A tryptophan on a helix of EutQ, an ethanolamine utilization protein from Pseudomonadota, marks the site studied here. It has an arginine for a neighbor, and nearby strands and loops add aromatic and charged side chains.

Target sequence: MSVVVHFKSSDRVFEPYGESSDKASISRLVGPGLSKSMGAGVARFDGCSIAWTVLYDELIVTLEGTFRLRVGDAVHECAPGDVLWIPAHTPLHYEGDGATVFYALSPVDWRQRAERADNG

Starting nanobody (VHH): QVQLQESGGGLVQPGGSLRLSCAASGFTVSDARLSWVRQAPGEGREWVSGIFVSINDIDYADSVKGRFTIARDNVKNTLYLLMDSLKSDDTAVYYCAKRDYFYTDGKFRSRHSWGQGTQVTVSS

Modelled complex:
Amino acid sequence: MSVVVHFKSSDRVFEPYGESSDKASISRLVGPGLSKSMGAGVARFDGCSIAWTVLYDELIVTLEGTFRLRVGDAVHECAPGDVLWIPAHTPLHYEGDGATVFYALSPVDWRQRAERADNG
Amino acid sequence: QVQLQESGGGLVQPGGSLRLSCAASGFTVSDARLSWVRQAPGEGREWVSGIFVSINDIDYADSVKGRFTIARDNVKNTLYLLMDSLKSDDTAVYYCAKRDYFYTDGKFRSRHSWGQGTQVTVSS
């Protein structure tokens, strides 16, 4: 039976994101074990440029510092309170200077869907 | 040309361990979307584990979680599957696969590049 879960900020556990563990980290809060539709968490970026192509729609709210999203030659520099919507299949780099962001994404089972897509 | 060559399979007793290797050429493992897939006799292919290397995002099938570990060696351009606590129902041909994503005619599509596979047999 599903219940409301309270994720207190004092209880967050961050793990490395990307290969530079001291420059980016993530605390995954909502995943497929909790939700059938959305994922969510908190991430930190400080002096990094992490390449990725998202396999989900993503909303990012900047909470602290400066978050930057690089999309080709464009750079979206975000102050606290700014919101980015990122459509699925956008090639990007996650960057920041002391940045803390909240993210939400859909679909939550994007990893499983990615492996099932087969049309060569 | 993308090529994947699996090795390291063999016969092992239940509870044993194996390390599978996937040697890659024609692309860099550190930039890739790679997975391990297995096929038991008379069964369809079963996804085992996958990795999105650039963001260090690794996932495992529930049936192997806690027993299998993906690892890599960027110098050797090689992906590994470390298999511990092997059971008889892990017996299968294990394939390494690279997945590419692209758009064609406004549709999202993917294609796998597969190796030849390596046989893992778990029996007493």

Numbering is sequential along each chain rather than following an antibody scheme. All structures and outcomes here are computed predictions, and none has been checked by experiment.

The binder's CDR2 loop lies against target Y17, W52, L55, W110 and R111, while CDR3 reaches target H89, A114 and D118. Each candidate is made from and compared with the working design, the best so far.

## Candidate 1

D57E in CDR2 and R99S in CDR3 are together predicted to diminish binding sharply. Binder D57 forms salt bridges with target R28 and R111, and binder R99 hydrogen-bonds to the backbone of target A114. With a longer acid and a short serine, no reliable complex emerges, and neither mutation can be blamed alone.

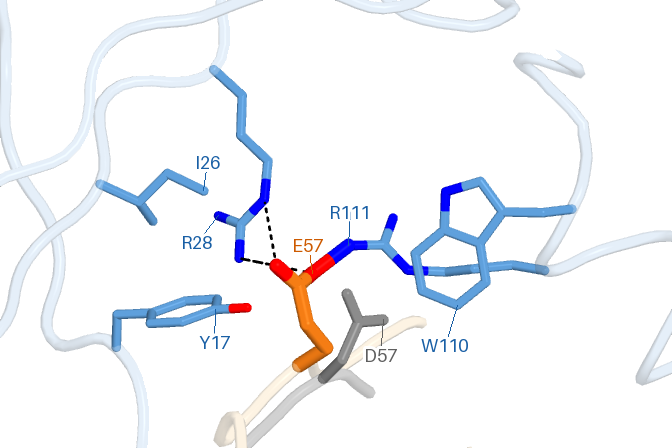
D57E beside target R28, W110 and R111, with the old side chain gray, the new one orange and target residues blue. Only one of the repeated predictions is pictured each time, with dashes for its possible hydrogen bonds; the text goes by what most predictions agree on, which may be fewer bonds.

## Candidate 2

Pairing F52L in CDR2 with R99Y comes out far behind in the prediction. Binder F52 rests against a hydrophobic patch of target W52, L55 and W110. Leucine may cover it poorly, but the binding geometry is uncertain and the two effects cannot be separated.

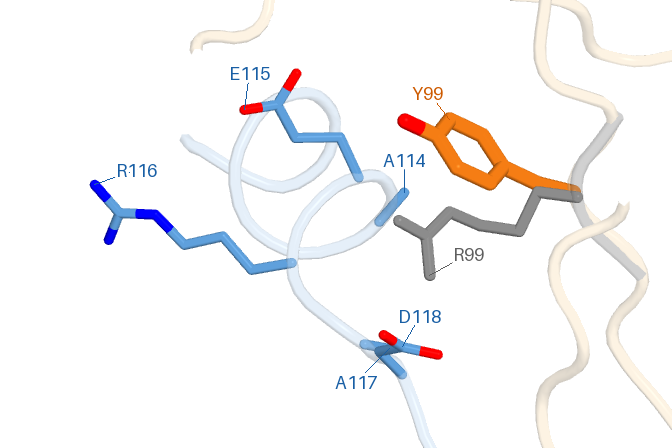
R99Y laid onto the working design's pose, near target A114 and E115.

## Candidate 3

With D57W alone, predicted affinity decreases steeply. The binder cannot be placed reliably, plausibly because a bulky, neutral ring cannot replace the salt bridges to target R28 and R111.

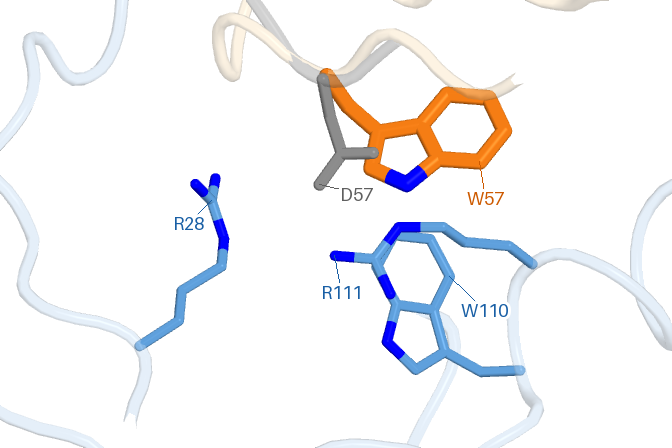
D57W overlaid on the working design's pose, with target R28, W110 and R111.

## Candidate 4

F52M is expected to reduce affinity greatly, and yields no convincing complex. Methionine is still hydrophobic, which suggests that target W52, L55 and W110 need the broad, rigid face of a ring.

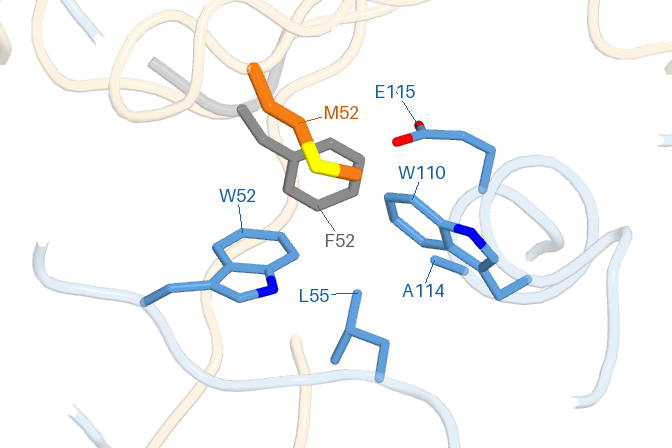
F52M among target W52, L55 and W110.

## Candidate 5

S54N in CDR2 leaves predicted affinity about the same. Asparagine, also small and polar, keeps serine's hydrogen bond to the backbone of target A51, and binder Y103 gains one to the backbone of target H89. The working design keeps serine.

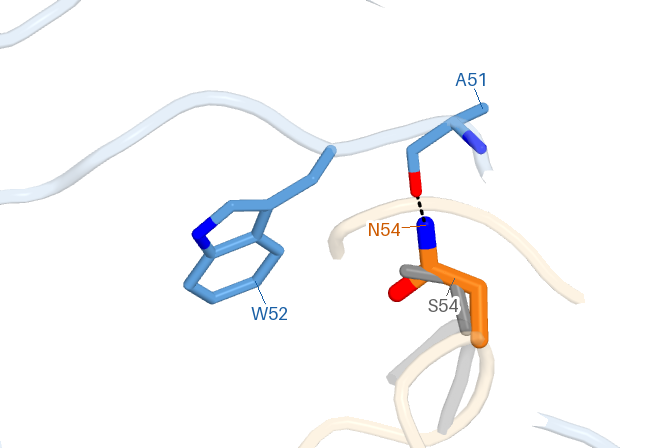
S54N next to target A51 and W52.

## Candidate 6

S110G in CDR3 comes out level in the prediction. Serine only grazes target D118, whereas glycine makes a backbone-to-backbone hydrogen bond with it. The bond brings no clear benefit, and the mutation is set aside.

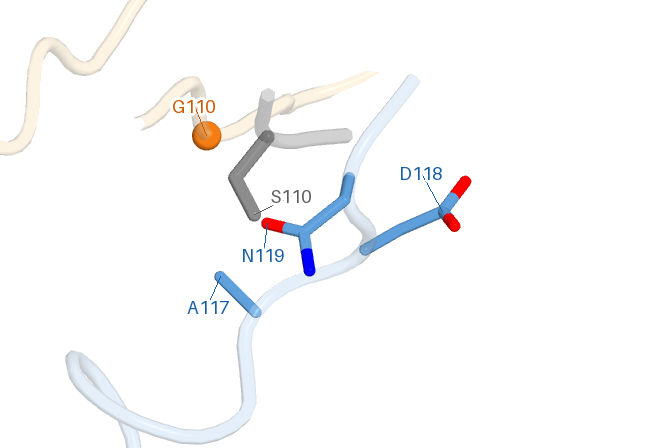
S110G near target A117, D118 and N119.

## Candidate 7

Combining S54F with F102V in CDR3 is predicted to diminish binding severely. Phenylalanine cannot supply serine's hydrogen bond to target A51, while binder F102 has no consistent contact to lose. That points tentatively to S54F, though no dependable structure or single mutation confirms it.

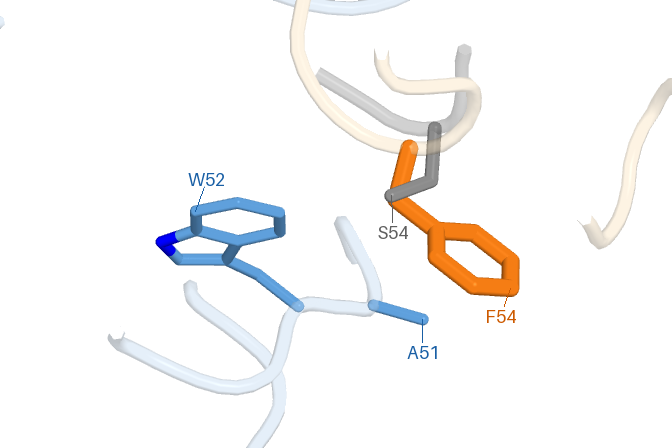
S54F laid onto the working design's pose, beside target A51 and W52.

## Candidate 8

Y101I in CDR3 makes little difference to expected affinity. The tyrosine brushes target A114, while isoleucine packs against target L55. Binder D57 loses its packing on target R111, perhaps offsetting the gain, and tyrosine stays.

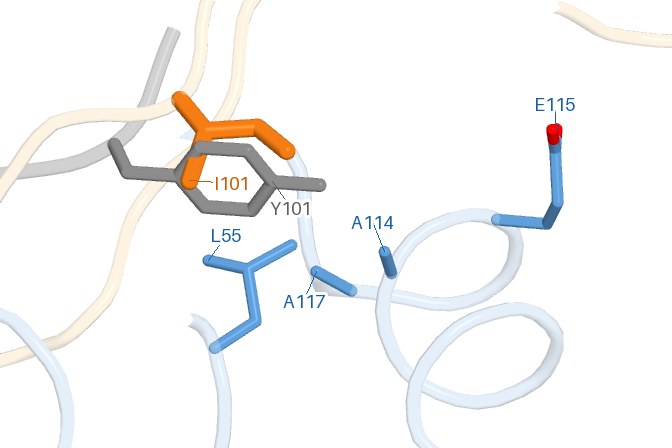
Y101I with target L55, A114 and A117.

## Candidate 9

With Y103R in CDR3, predicted binding holds steady. Ring packing against target H89 gives way to a hydrogen bond with that residue's backbone. The trade appears even and is not carried forward.

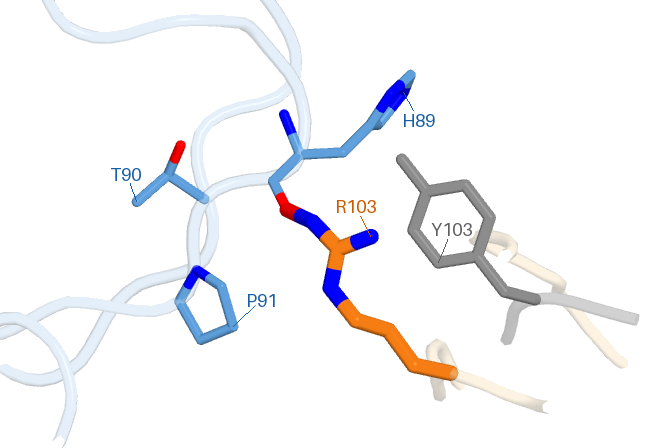
Y103R near target H89, with the old binder laid onto the new pose.

## Candidate 10

F52L with S110T is expected to reduce affinity heavily, and the bound arrangement is unresolved. Binder S110 has only a glancing contact with target D118, so losing the ring against target W52, L55 and W110 is the likelier cause.

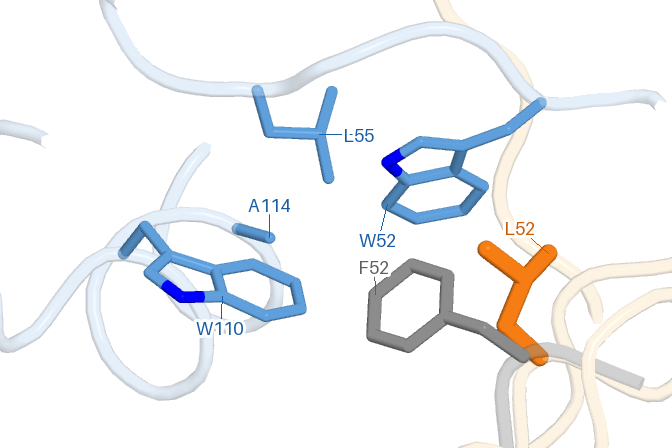
F52L overlaid on the working design's pose, with target W52, L55 and W110.

## Candidate 11

F52Q plus R111P in CDR3 falls far behind in the prediction, with no credible complex. Glutamine brings a polar amide to the hydrophobic patch. Binder R111 has no steady target partner, but proline could distort its loop, so both may contribute.

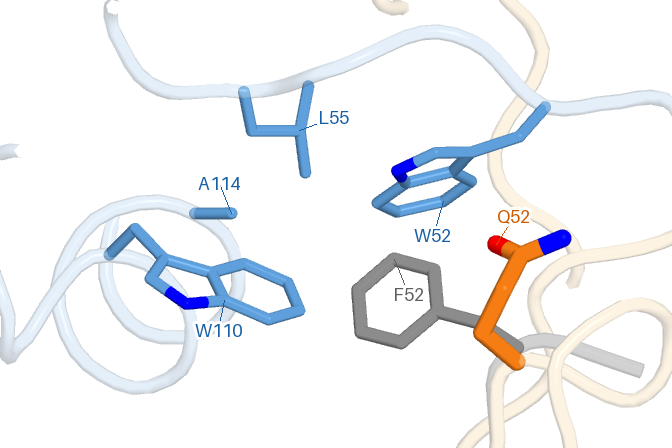
F52Q facing target W52, L55 and W110.

## Candidate 12

After F108Y in CDR3, expected affinity is essentially unchanged. Either ring packs against target H89. The binder's framework W47 loses its hydrogen bond to target E115 at no evident cost, and the starting sequence remains the working design.

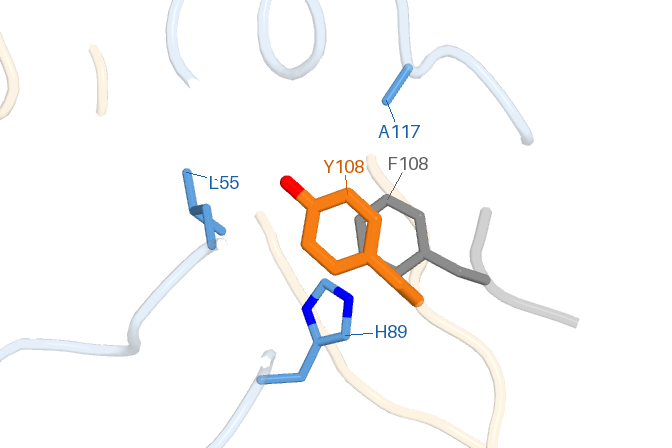
F108Y beside target L55, H89 and A117.

## Candidate 13

S110V roughly ties with the working design in the prediction. Where serine skims target D118, valine hydrogen-bonds through its backbone to target N119, and binder R99 gains a salt bridge with target E115. These added contacts do not explain the flat result, and valine is not kept.

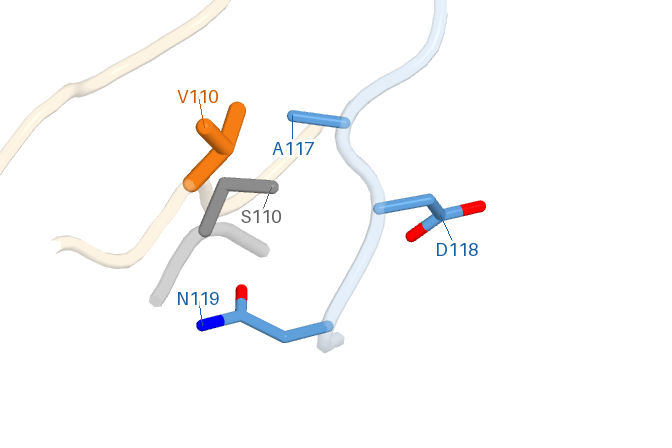
S110V alongside target A117, D118 and N119.

## Candidate 14

R99Y and S110A together are predicted to boost binding, and both enter the working design. Arginine's bond to the target A114 backbone is replaced by a tyrosine that packs against target E115 and hydrogen-bonds to it, a role suited to a ring bearing a hydroxyl. Alanine turns serine's faint contact into backbone-to-backbone hydrogen bonds with target D118 and G120.

Binder S35 also gains a hydrogen bond to target E115, while binder Y101 and F102 pack against target A117 and G120, respectively. Binder D57 loses its packing on target R111. CDR3 seems to fit the target's C-terminal stretch better, but neither mutation can take sole credit.

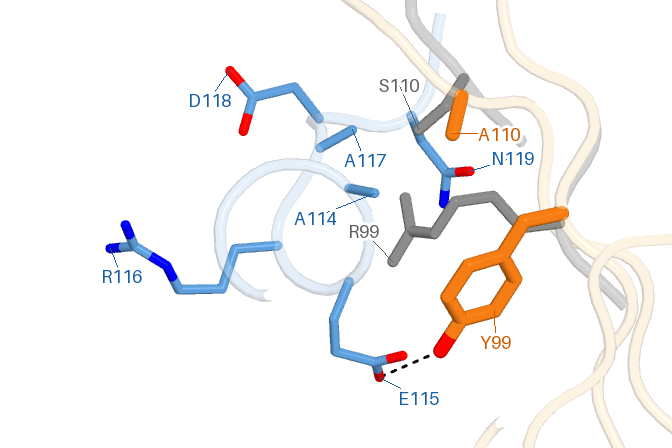
R99Y and S110A along target residues A114 to N119.

## Candidate 15

With I55L in CDR2, predicted affinity decreases drastically. The isoleucine packs against target Y17 and W52 while its backbone pairs with that of target G18. Leucine is the same size yet gives no trustworthy complex, suggesting that the position of the branch matters.

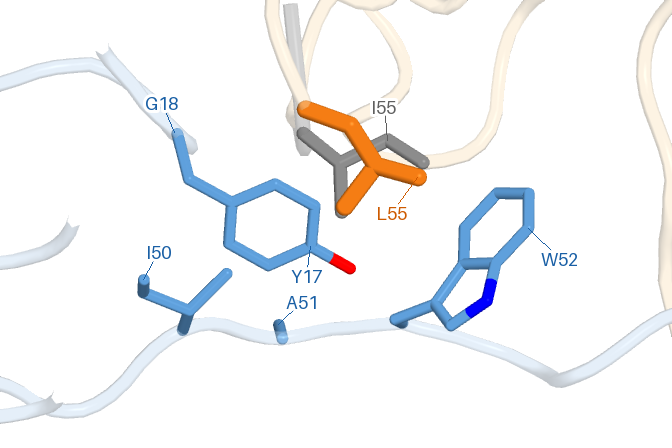
I55L among target Y17, G18 and W52.

## Candidate 16

A110G is expected to reduce affinity, so alanine stays. The backbone bonds to target D118 and G120 fade to light contact with target A117 and D118. Binder Y99 shifts from target E115 to A114 and A117, and binder Y101 swaps a hydrogen bond to the target A114 backbone for packing on target L55. Glycine is neutral in candidate 6, so its flexibility may cost something only in this more closely engaged loop.

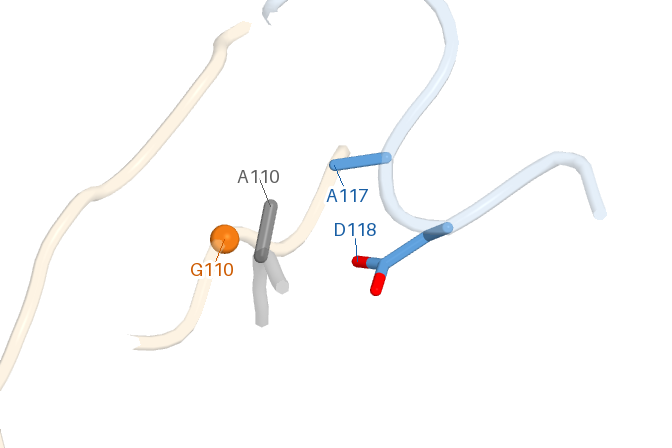
A110G next to target A117 and D118.

## Candidate 17

D59R in CDR2 with F108S comes out far behind in the prediction. Binder D59 lies against target R111, where another arginine could be repelled. Binder F108 now contacts target L55, H89, A114 and A117, a surface serine could hardly cover. Without a reliable structure, either explanation remains possible.

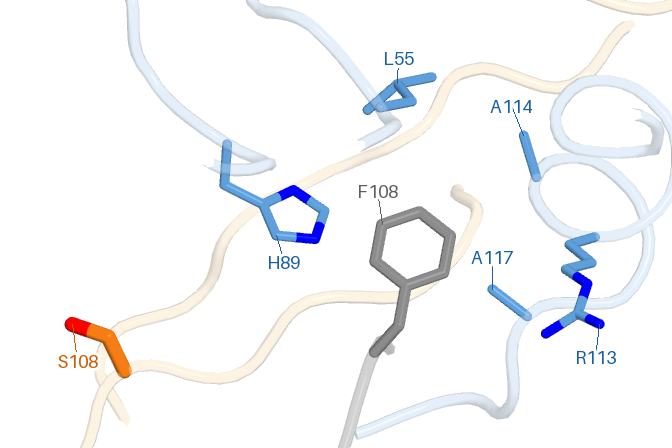
F108S laid onto the working design's pose, near target L55, H89, A114 and A117.

## Candidate 18

F108L is expected to enhance affinity and is carried forward. Leucine gives up target L55 and H89 but stays against target A114 and A117. Binder D57 regains its packing on target R111, binder Y101 reaches target L55, and binder R109 forms a salt bridge with target D118.

The hydrogen bond from binder S35 to target E115 disappears, as do the contacts of binder F102 and A110 with target G120. A smaller hydrophobic side chain may give its neighbors room to settle.

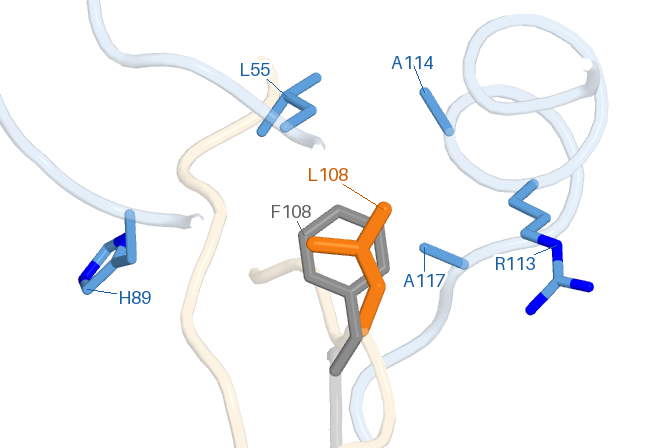
F108L with target L55, H89, A114 and A117.

## The resulting design

Candidate 18, carrying R99Y, F108L and S110A, is the best of the series. It comes out far ahead of the start in the prediction, with moderate confidence in its modelled interface.

Final sequence: QVQLQESGGGLVQPGGSLRLSCAASGFTVSDARLSWVRQAPGEGREWVSGIFVSINDIDYADSVKGRFTIARDNVKNTLYLLMDSLKSDDTAVYYCAKYDYFYTDGKLRARHSWGQGTQVTVSS

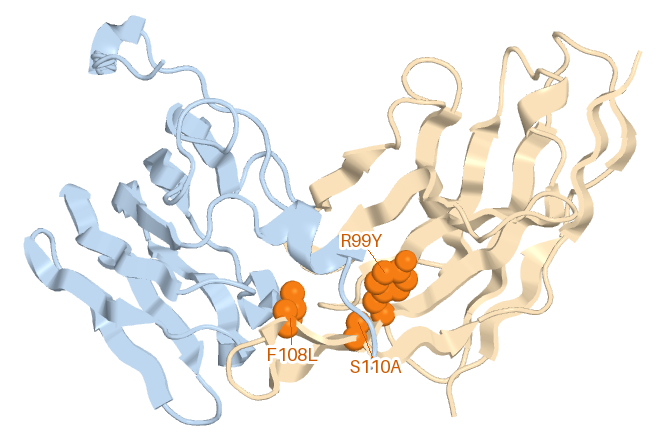
The final complex, with the target pale blue, the binder pale orange and side chains that differ from the start as orange spheres.

## What the predictions favor

In CDR2, the predictions favor aromatic F52 against target W52, L55 and W110, and beta-branched I55 against target Y17 and W52. They also favor aspartate at binder position 57 for target R28 and R111, and a small hydrogen-bond donor at 54 for the target A51 backbone.

CDR3 allows more variety. Leucine at 108 suits target A114 and A117, and alanine at 110 accompanies backbone bonds to target D118 and N119. Binder Y99 is favored together with that alanine, although it is not among the final design's main contacts and its own contribution is uncertain.

The predictions argue against removing the ring at binder position 52, moving the branch at 55, putting a bulky neutral residue at 57 or replacing alanine with glycine at 110. With less certainty, because the evidence comes from paired mutations, they also disfavor a large ring at 54, a positive charge at 59 and a small polar residue at 108.